# Mutating a helical minibinder against a DNA-binding response regulator

The target is a DNA-binding response regulator, a type of protein that controls transcription in two-component signaling.

Target sequence: MLILLVEDEERIAAFVSKGLQAEGYSCVRARDSGEALALARTEPIDLVVLDLVLPDGSGLDVLTALRGFKAGLPVLILTALDDVSSRVRGLDAGADDYLGKPFDFDELLARIRALLRRDQASGVELRAGTLRLDLREHAASSTSGRADLTVRESALLEYFLRHPNHVVTRTQISSGVWPYDSFSDSNVVDVYVGYLRRKVPWPADVRIETVRGAGYRLRVS

Starting binder, 67 residues: MSEEEEELFTEEDRQFIRMYLSMIRHFRRRLRRGGRGSSRLRRLIRELIDDLISDLREARRRRRRRR

Predicted complex (target, then binder):
């Protein structure tokens, strides 16, 4: 995890960097808005810690620019501007969280962990219509119920959810779901489609269709 | 802290002291739990204490220069 720290005061930047590095984060520092935006474009930044008071302008301008080209990048404001008005403006401008100076280091860490957990969670659920798949728990759910899936059943449903309304061949499915197995003469895809048809709580707007002579399609109405 | 010591430090100095102490407390708790990196944590805590002492000395120097 690489954290961009936007902070012009050397003492604060060294302090925060030292603490975060000891917790296992990598850090890069920007002293002003120009450097912050350059690093955000060129480095694989996972989270930004942003002071609103910068020598070349307002940190709100940095936040606005970040939202223009990396809208999903988590931003924690860390600043001495801690009045209610400044907090409201920062959050209204699109910051994900706000922490005033002085801060408790445990609180800084808790907010960073929460933002990183939230960002990771955006990639752990797939949806088609009203059907949901939790990729961590291997669970399918809808208004019709919830079912726990095996690792392979979950992988097959994931494959369909990534190709909604497209006809996919048995060979495409086998290569995507069983890449390390040789099943060229087996019905493994058909068997597991059968398992999904029986186990998944299919809502009215989602089903797996057999496309005769071609393969399968996840139909989303 | 005595009344005279409080007058020697600005509110900014006191805020920074509090932040340093929170980090030292955090890593002392990790050290007491044991596990991997105990010697690295001991060095880090020492460095944090040394950094805090250095900042306090610099604050005293700034106050003396103003007079």
């Amino acid at each position: 995890m690489l954290i961009l720290l936007v902070e012009d005061e050397e003492r604060i930047a060294a302090f925060v960097s030292k603490g975060l590095q000891a917790e296992g984060y990598s850090c890069v520092r920007a002293r002003d808005s120009g450097e912050a935006l350059a690093l955000a474009r060129t480095e694989p930044i996972d989270l930004v810690v942003l002071d609103l008071v910068l020598p070349d302008g307002s940190g709100l301008d940095v936040l606005t620019a970040l939202r223009g080209f990396k809208a999903g990048l988590p931003v924690l404001i860390l600043t001495a501007l801690d009045d209610v008005s400044s907090r409201v403006r920062g959050l209204d401008a699109g910051a994900d969280d706000y922490l005033g100076k002085p801060f408790d280091f445990d609180e800084l860490l808790a907010r960073i962990r929460a933002l990183l957990r939230r960002d990771q969670a955006s990639g752990v659920e797939l949806r088609a219509g009203t059907l949901r798949l939790d990729l961590r728990e291997h669970a399918a759910s809808s208004t019709s119920g919830r079912a726990d899936l095996t690792v392979r059943e979950s992988a097959l449903l994931e494959y369909f959810l990534r190709h909604p309304n497209h006809v996919v061949t048995r060979t495409q499915i086998s290569s995507g779901v069983w890449p390390y197995d040789s099943f060229s003469d087996s019905n493994v895809v058909d068997v597991y489609v059968g398992y999904l048809r029986r186990k998944v709580p299919w809502p009215a707007d989602v089903r797996i269709e057999t496309v005769r002579g071609a393969g399968y399609r996840l139909r989303v109405s | 802290m005595s009344e005279e010591e409080e007058e020697l430090f600005t509110e900014e100095d006191r805020q920074f002291i509090r932040m340093y102490l929170s980090m030292i407390r955090h890593f002392r708790r990790r050290l007491r739990r044991g596990g991997r990196g105990s010697s690295r944590l001991r060095r880090l805590i020492r460095e944090l204490i040394d950094d805090l002492i250095s900042d306090l000395r610099e604050a005293r120097r700034r106050r003396r220069r103003r007079r």

The target site has a nonpolar center formed by Ile12, Phe15, Gly19, Ala22 and Phe105 on helices, and Pro102 and Phe103 on a loop. Arg11, Lys18, Glu23, Asp104 and Asp106 supply a charged border. The binder meets this surface with its second and third helices.

All structures and binding effects described here are predicted by computation, not measured experimentally. Each round mutates the baseline, the best binder so far.

## Round 1: F27W and R62N

Binder Phe27, on helix 2, rests against target Gly19, Ala22, Glu23 and Phe105, while Arg62, on helix 3, lies near the like-charged target Arg11. The variant is inferior by the score and is discarded. Trp27 keeps only Gly19 and Ala22, and Asn62 has no lasting partner. The larger ring may fit this shallow surface poorly.

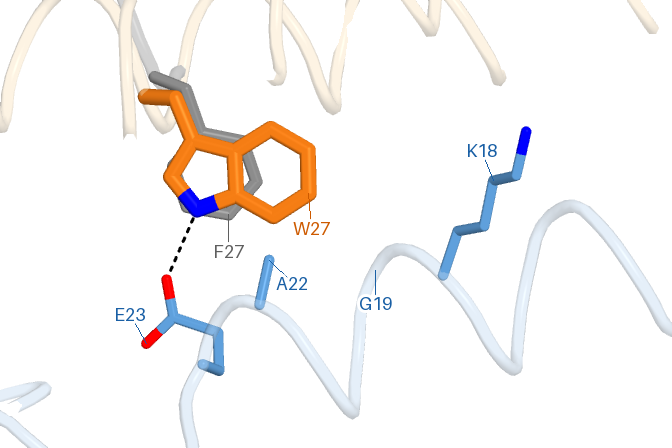
F27W is shown by target Gly19, Ala22 and Glu23, with the old side chain overlaid in gray, the new one in orange and target residues in blue. The close-ups each come from a single predicted structure, whose polar contacts are dashed; the discussion ignores those that don't recur across predictions.

## Round 2: Q15I and F16V

On helix 2, Gln15 touches target Pro102, and Phe16 covers target Arg11, Ile12 and Phe15. Predicted affinity is lower, so the baseline stands. Ile15 retains Pro102, but Val16 reaches only Ile12, suggesting that valine is too short.

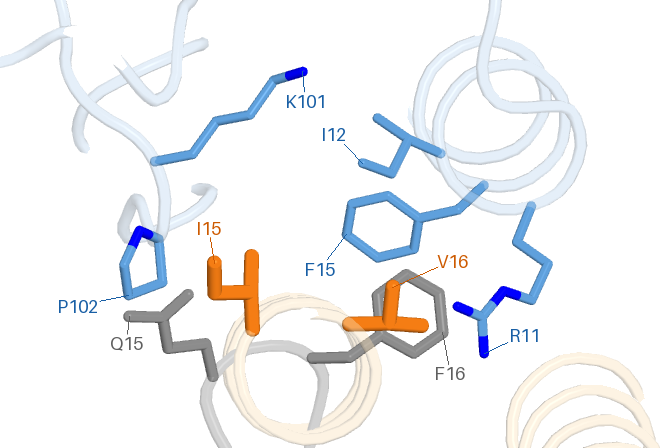
Q15I and F16V appear with target Arg11, Ile12, Phe15 and Pro102.

## Round 3: D13H and S22E

Also on helix 2, Asp13 grazes target Arg11, while Ser22 sits against target Asp104 and hydrogen-bonds to the Phe105 backbone. The pair is predicted to be very harmful and is dropped. The binder can no longer be placed reliably. Plausibly, glutamate is too long for the backbone hydrogen bond and repels Asp104.

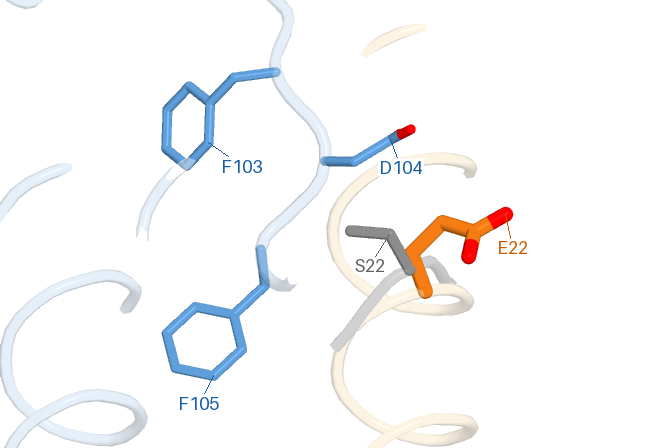
S22E is drawn with target Phe103, Asp104 and Phe105.

## Round 4: M23R and D55N

Met23, on helix 2, lies on target Phe15, Gly19 and Phe105; Asp55, on helix 3, touches target Arg11. The variant is expected to be a much weaker binder and is rejected. Its position on the target is uncertain, but burying a charge in the nonpolar center is probably costly.

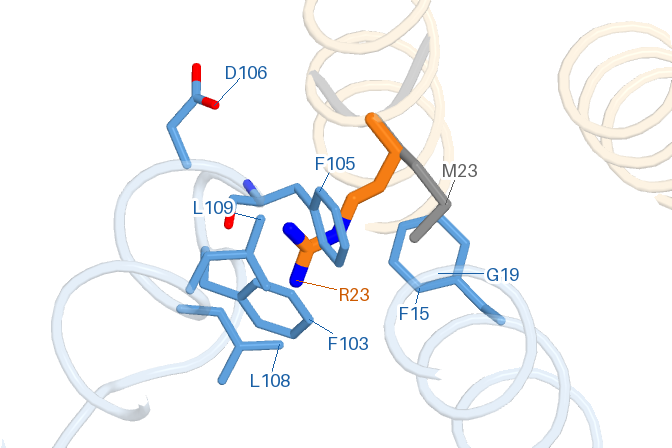
M23R is overlaid on the earlier pose, by target Phe15, Gly19 and Phe105.

## Round 5: Q15R and R29N

Binder Gln15 contacts target Pro102, and Arg29, further along helix 2, forms a salt bridge with target Asp106. These mutations are predicted to be harmless but bring no gain, so neither is kept. Arg15 still touches Pro102, whereas Asn29 loses the bridge, which therefore seems dispensable.

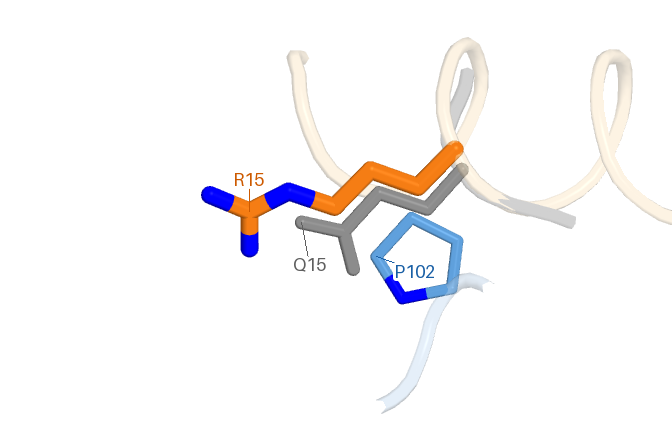
Q15R is shown beside target Pro102.

## Round 6: E47K and D51T

Glu47 and Asp51, on helix 3, both form salt bridges with target Lys18. The result is inferior by the score, and both acids stay. Lys47 has no stable contact, Thr51 only brushes Lys18, and binder His26 loses target Leu109. Lost charge pairing is the likely cause.

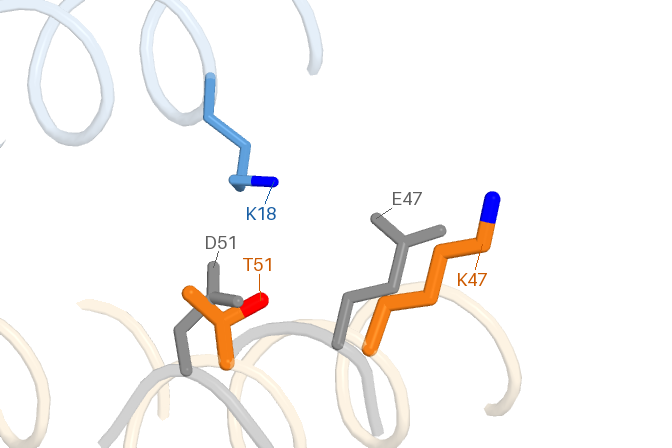
E47K and D51T appear with target Lys18.

## Round 7: H26F and R40L

His26, on helix 2, hydrogen-bonds to target Glu23 and Asp106 and also touches Phe105 and Leu109. Arg40, on helix 3, has no regular target partner. Predicted affinity is far lower, and the baseline holds. Phe26 touches the same residues without the hydrogen bonds, suggesting that histidine's polar nitrogens matter, although R40L may contribute.

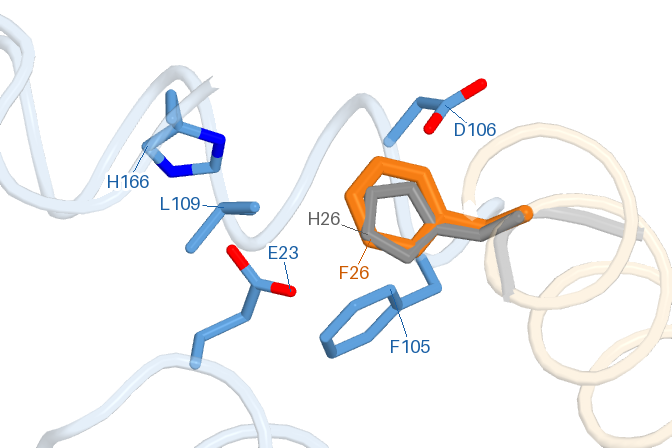
H26F is overlaid near target Glu23, Phe105, Asp106 and Leu109.

## Round 8: M19I and L44A

Met19, on helix 2, nestles among target Phe15, Pro102 and Phe103; Leu44, on helix 3, leans on target Lys18. A much weaker binder is expected, and the pair is set aside. No dependable binding geometry emerges. Branched isoleucine may fit poorly, and alanine offers Lys18 less surface.

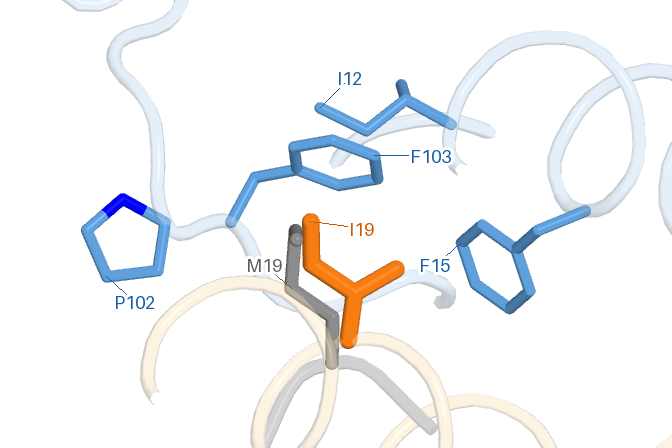
M19I is drawn with target Ile12, Phe15, Pro102 and Phe103.

## Round 9: F16M and S22T

Binder Phe16 covers target Arg11, Ile12 and Phe15, while Ser22 meets target Asp104 and the Phe105 backbone. The variant is superior by the score and becomes the baseline. Met16 and Thr22 preserve those contacts, and binder Arg25 gains a salt bridge to target Asp106. Flexible methionine may settle more comfortably, and threonine keeps the hydroxyl while adding a methyl group, but their contributions cannot be separated.

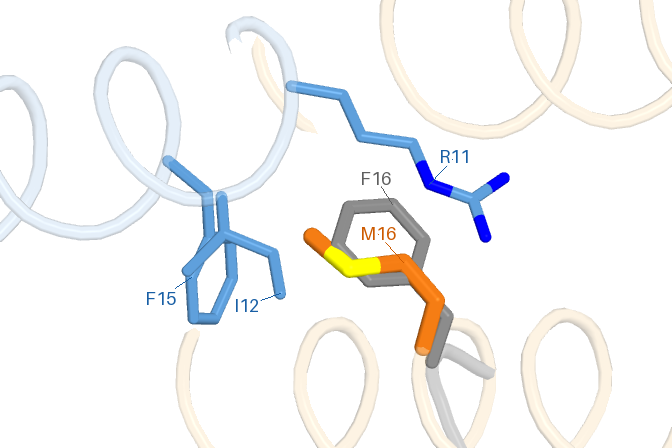
F16M is shown against target Arg11, Ile12 and Phe15.

## Round 10: F27M and D51Y

Binder Phe27 lies over target Gly19, Ala22, Glu23 and Phe105, and Asp51 pairs with target Lys18. The mutations are predicted to be harmful and are not retained. Met27 only skims its patch, and Tyr51 trades the salt bridge for packing against target Ala14 and Lys18. Binder Met19 gains target Ile12, but Met16 loses Ile12 and Phe15, and Arg25 loses its bridge. Helix 2 may sit less snugly.

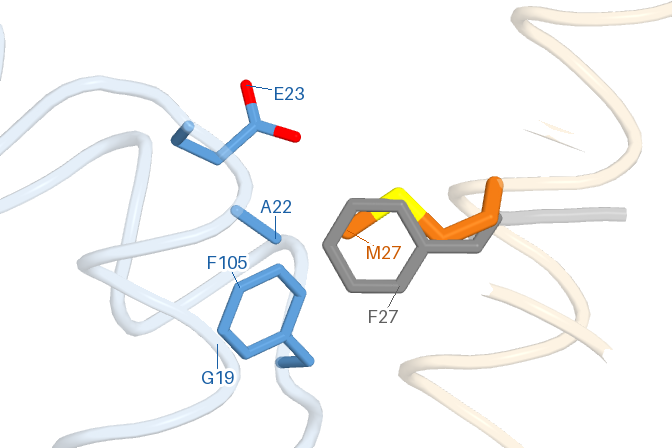
F27M appears with target Gly19, Ala22, Glu23 and Phe105.

## Round 11: M23P and D55E

Binder Met23 occupies the site's nonpolar center, and Asp55 adjoins target Arg11. By the score this variant is far inferior, leaving the baseline unchanged. Its bound arrangement is unresolved. Proline probably distorts helix 2 as well as removing methionine's packing.

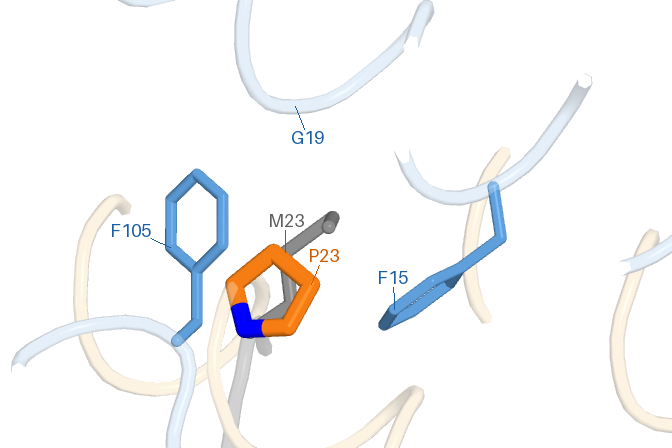
M23P is overlaid on the earlier pose, by target Phe15, Gly19 and Phe105.

## Round 12: T22M and L48Q

Binder Thr22 hydrogen-bonds to the target's Phe105 backbone; Leu48, on helix 3, touches target Lys18 in the starting model. Predicted affinity is much lower, and both mutations are dropped. There is no trustworthy pose to inspect, but methionine lacks the hydroxyl and glutamine makes a nonpolar position polar; either could matter.

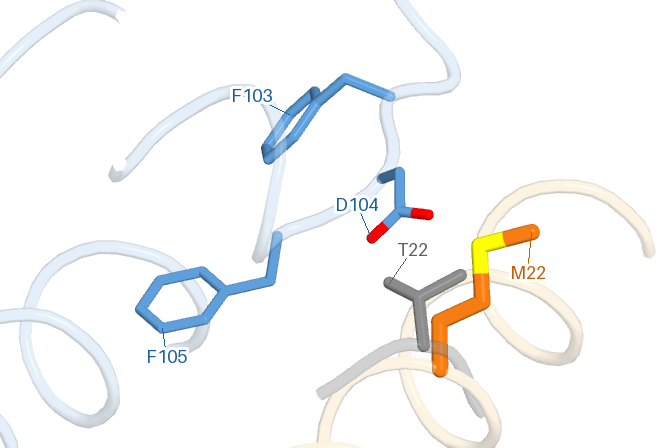
T22M is drawn beside target Phe103, Asp104 and Phe105.

## Round 13: Q15D and R67Q

Binder Gln15 touches target Pro102, while the terminal Arg67 makes no persistent target contact. Predicted affinity is about the same, so the baseline remains. Asp15 keeps Pro102, although binder Leu44 loses a contact with target Ala22. Position 15 appears to accept either charge.

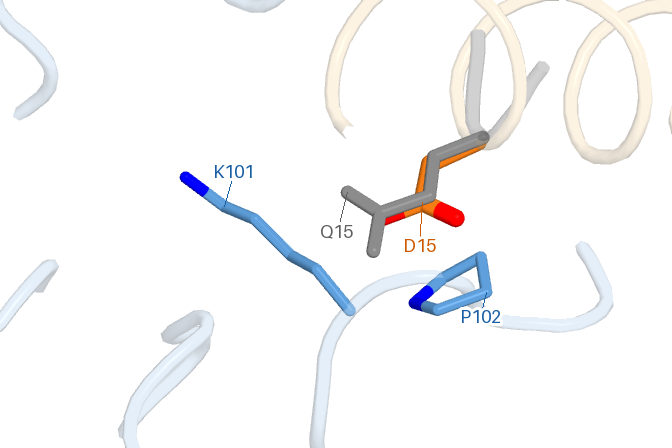
Q15D is overlaid next to target Lys101 and Pro102.

## Round 14: M19L and D55S

Binder Met19 contacts target Phe15, Pro102 and Phe103, and Asp55 meets target Arg11. The pair is predicted to be strongly harmful and is rejected. Leu19 misses Pro102, and Ser55 leaves Arg11. Binder Glu12 and Arg18 gain bridges to target Arg11 and Asp104, but Glu12 also nears the like-charged target Glu9, and binder Arg25 and Leu44 lose contacts. As in round 8, a branched residue may lack methionine's reach, though losing Asp55 could also count.

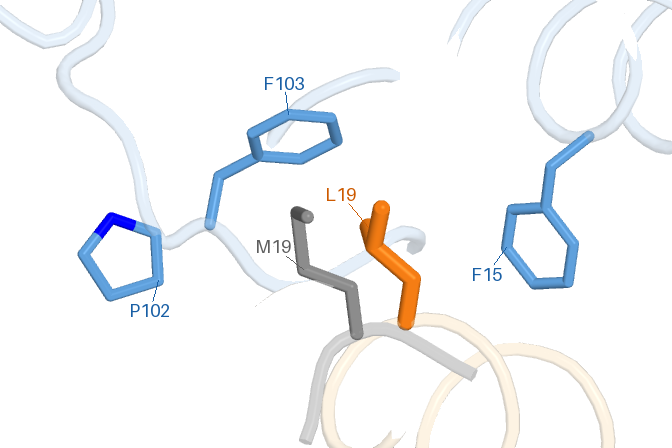
M19L is shown among target Phe15, Pro102 and Phe103.

## Round 15: M23A and S39A

Binder Met23 spans target Phe15, Gly19 and Phe105; Ser39, on helix 3, has no consistent target contact. This design is expected to be a weaker binder and is not kept. Ala23 retains both phenylalanines but loses Gly19, and the salt bridges from binder Arg25 and Glu47 disappear. Alanine probably underfills the center, a milder defect than a charge or a proline.

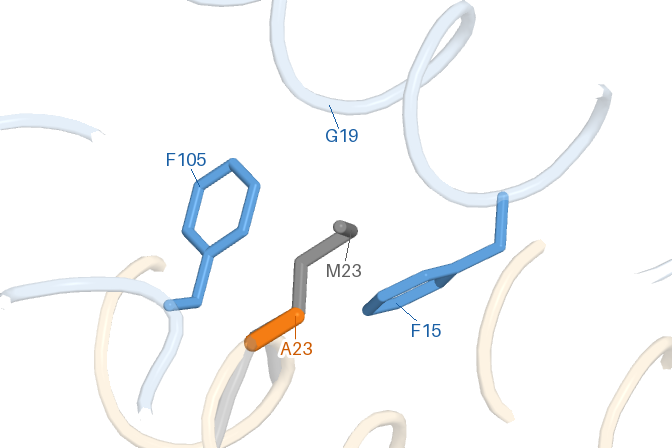
M23A appears with target Phe15, Gly19 and Phe105.

## Round 16: Q15D and Y20D

On helix 2, Gln15 touches target Pro102, and Tyr20 rests on target Phe15. Predicted affinity is higher, and both mutations enter the baseline. Asp15 keeps Pro102, while Asp20 exchanges aromatic packing for a salt bridge to target Arg11. Binder Arg62 no longer crowds Arg11, and Arg25 releases target Asp106. Since Q15D makes little difference in round 13, the new charge pair is the likelier source of the gain.

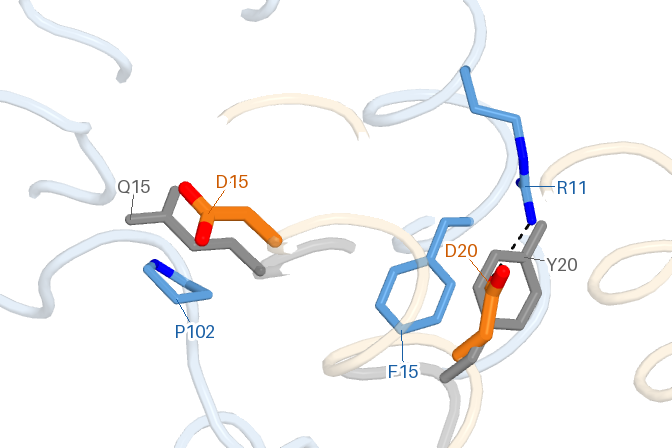
Q15D and Y20D are overlaid near target Arg11, Phe15 and Pro102.

## Round 17: T22K and G37L

Binder Thr22 meets target Asp104 and the Phe105 backbone; Gly37 lies in a binder loop without lasting target contact. The variant is far inferior by the score and is discarded. Lys22 bridges to Asp104 but loses the backbone hydrogen bond, and Leu37 finds no partner. Binder Arg25 and Glu47 lose their bridges, and Glu12 approaches target Glu9. Position 22 again seems to need a small hydroxyl side chain, though replacing glycine could also strain the loop.

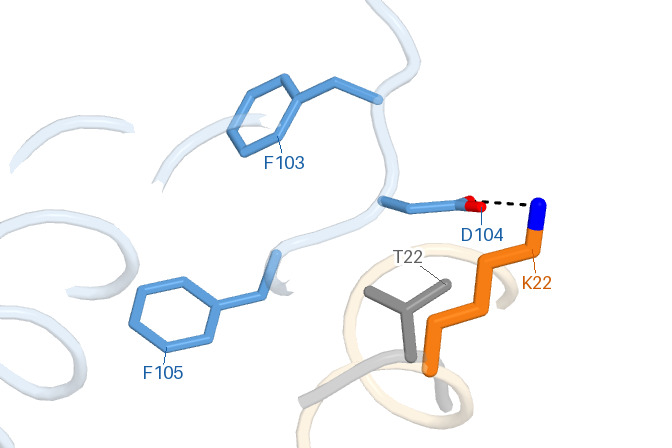
T22K is drawn with target Phe103, Asp104 and Phe105.

## The design with Q15D, F16M, Y20D and S22T

The best design comes from round 16. It is far superior to the start by the score, and its interface is predicted with confidence.

Final sequence: MSEEEEELFTEEDRDMIRMDLTMIRHFRRRLRRGGRGSSRLRRLIRELIDDLISDLREARRRRRRRR

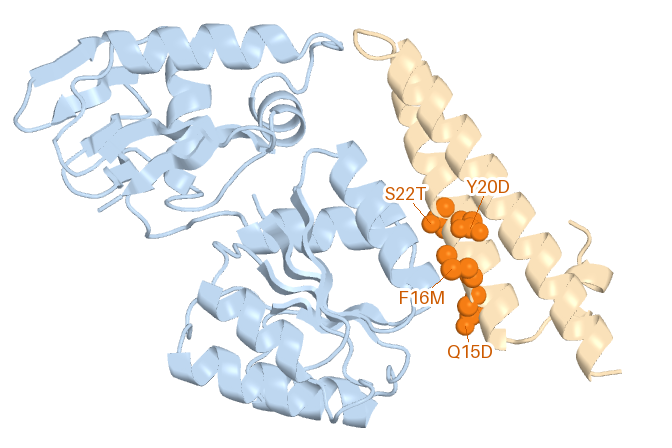
The final complex shows the target in pale blue, the binder in pale orange and the mutated side chains as orange spheres.

## What the target wants from a binder

Because the mutations come in pairs, preferences at single positions are inferences. The predictions favor a nonpolar face on binder helix 2, with long, flexible methionines at 16, 19 and 23 around target Phe15, and phenylalanine at 27 over target Ala22 and Phe105. They also favor precise hydrogen bonds: a small hydroxyl residue at 22 for the target's Phe105 backbone, and histidine at 26 for target Glu23 and Asp106.

At the border, the predictions favor complementary charge, with binder Asp20 and Asp55 facing target Arg11, and Glu47 and Asp51 facing target Lys18. Binder Arg25, Arg29 and Arg30 pair with target Asp104, Asp106 and Glu23, respectively, although Arg29 appears replaceable and position 15 is permissive.

The predictions disfavor branched replacements at binder positions 16 and 19, long side chains at 22, arginine, proline or alanine at 23, a nonpolar ring at 26, tryptophan or methionine at 27, and removal of the acids around target Lys18.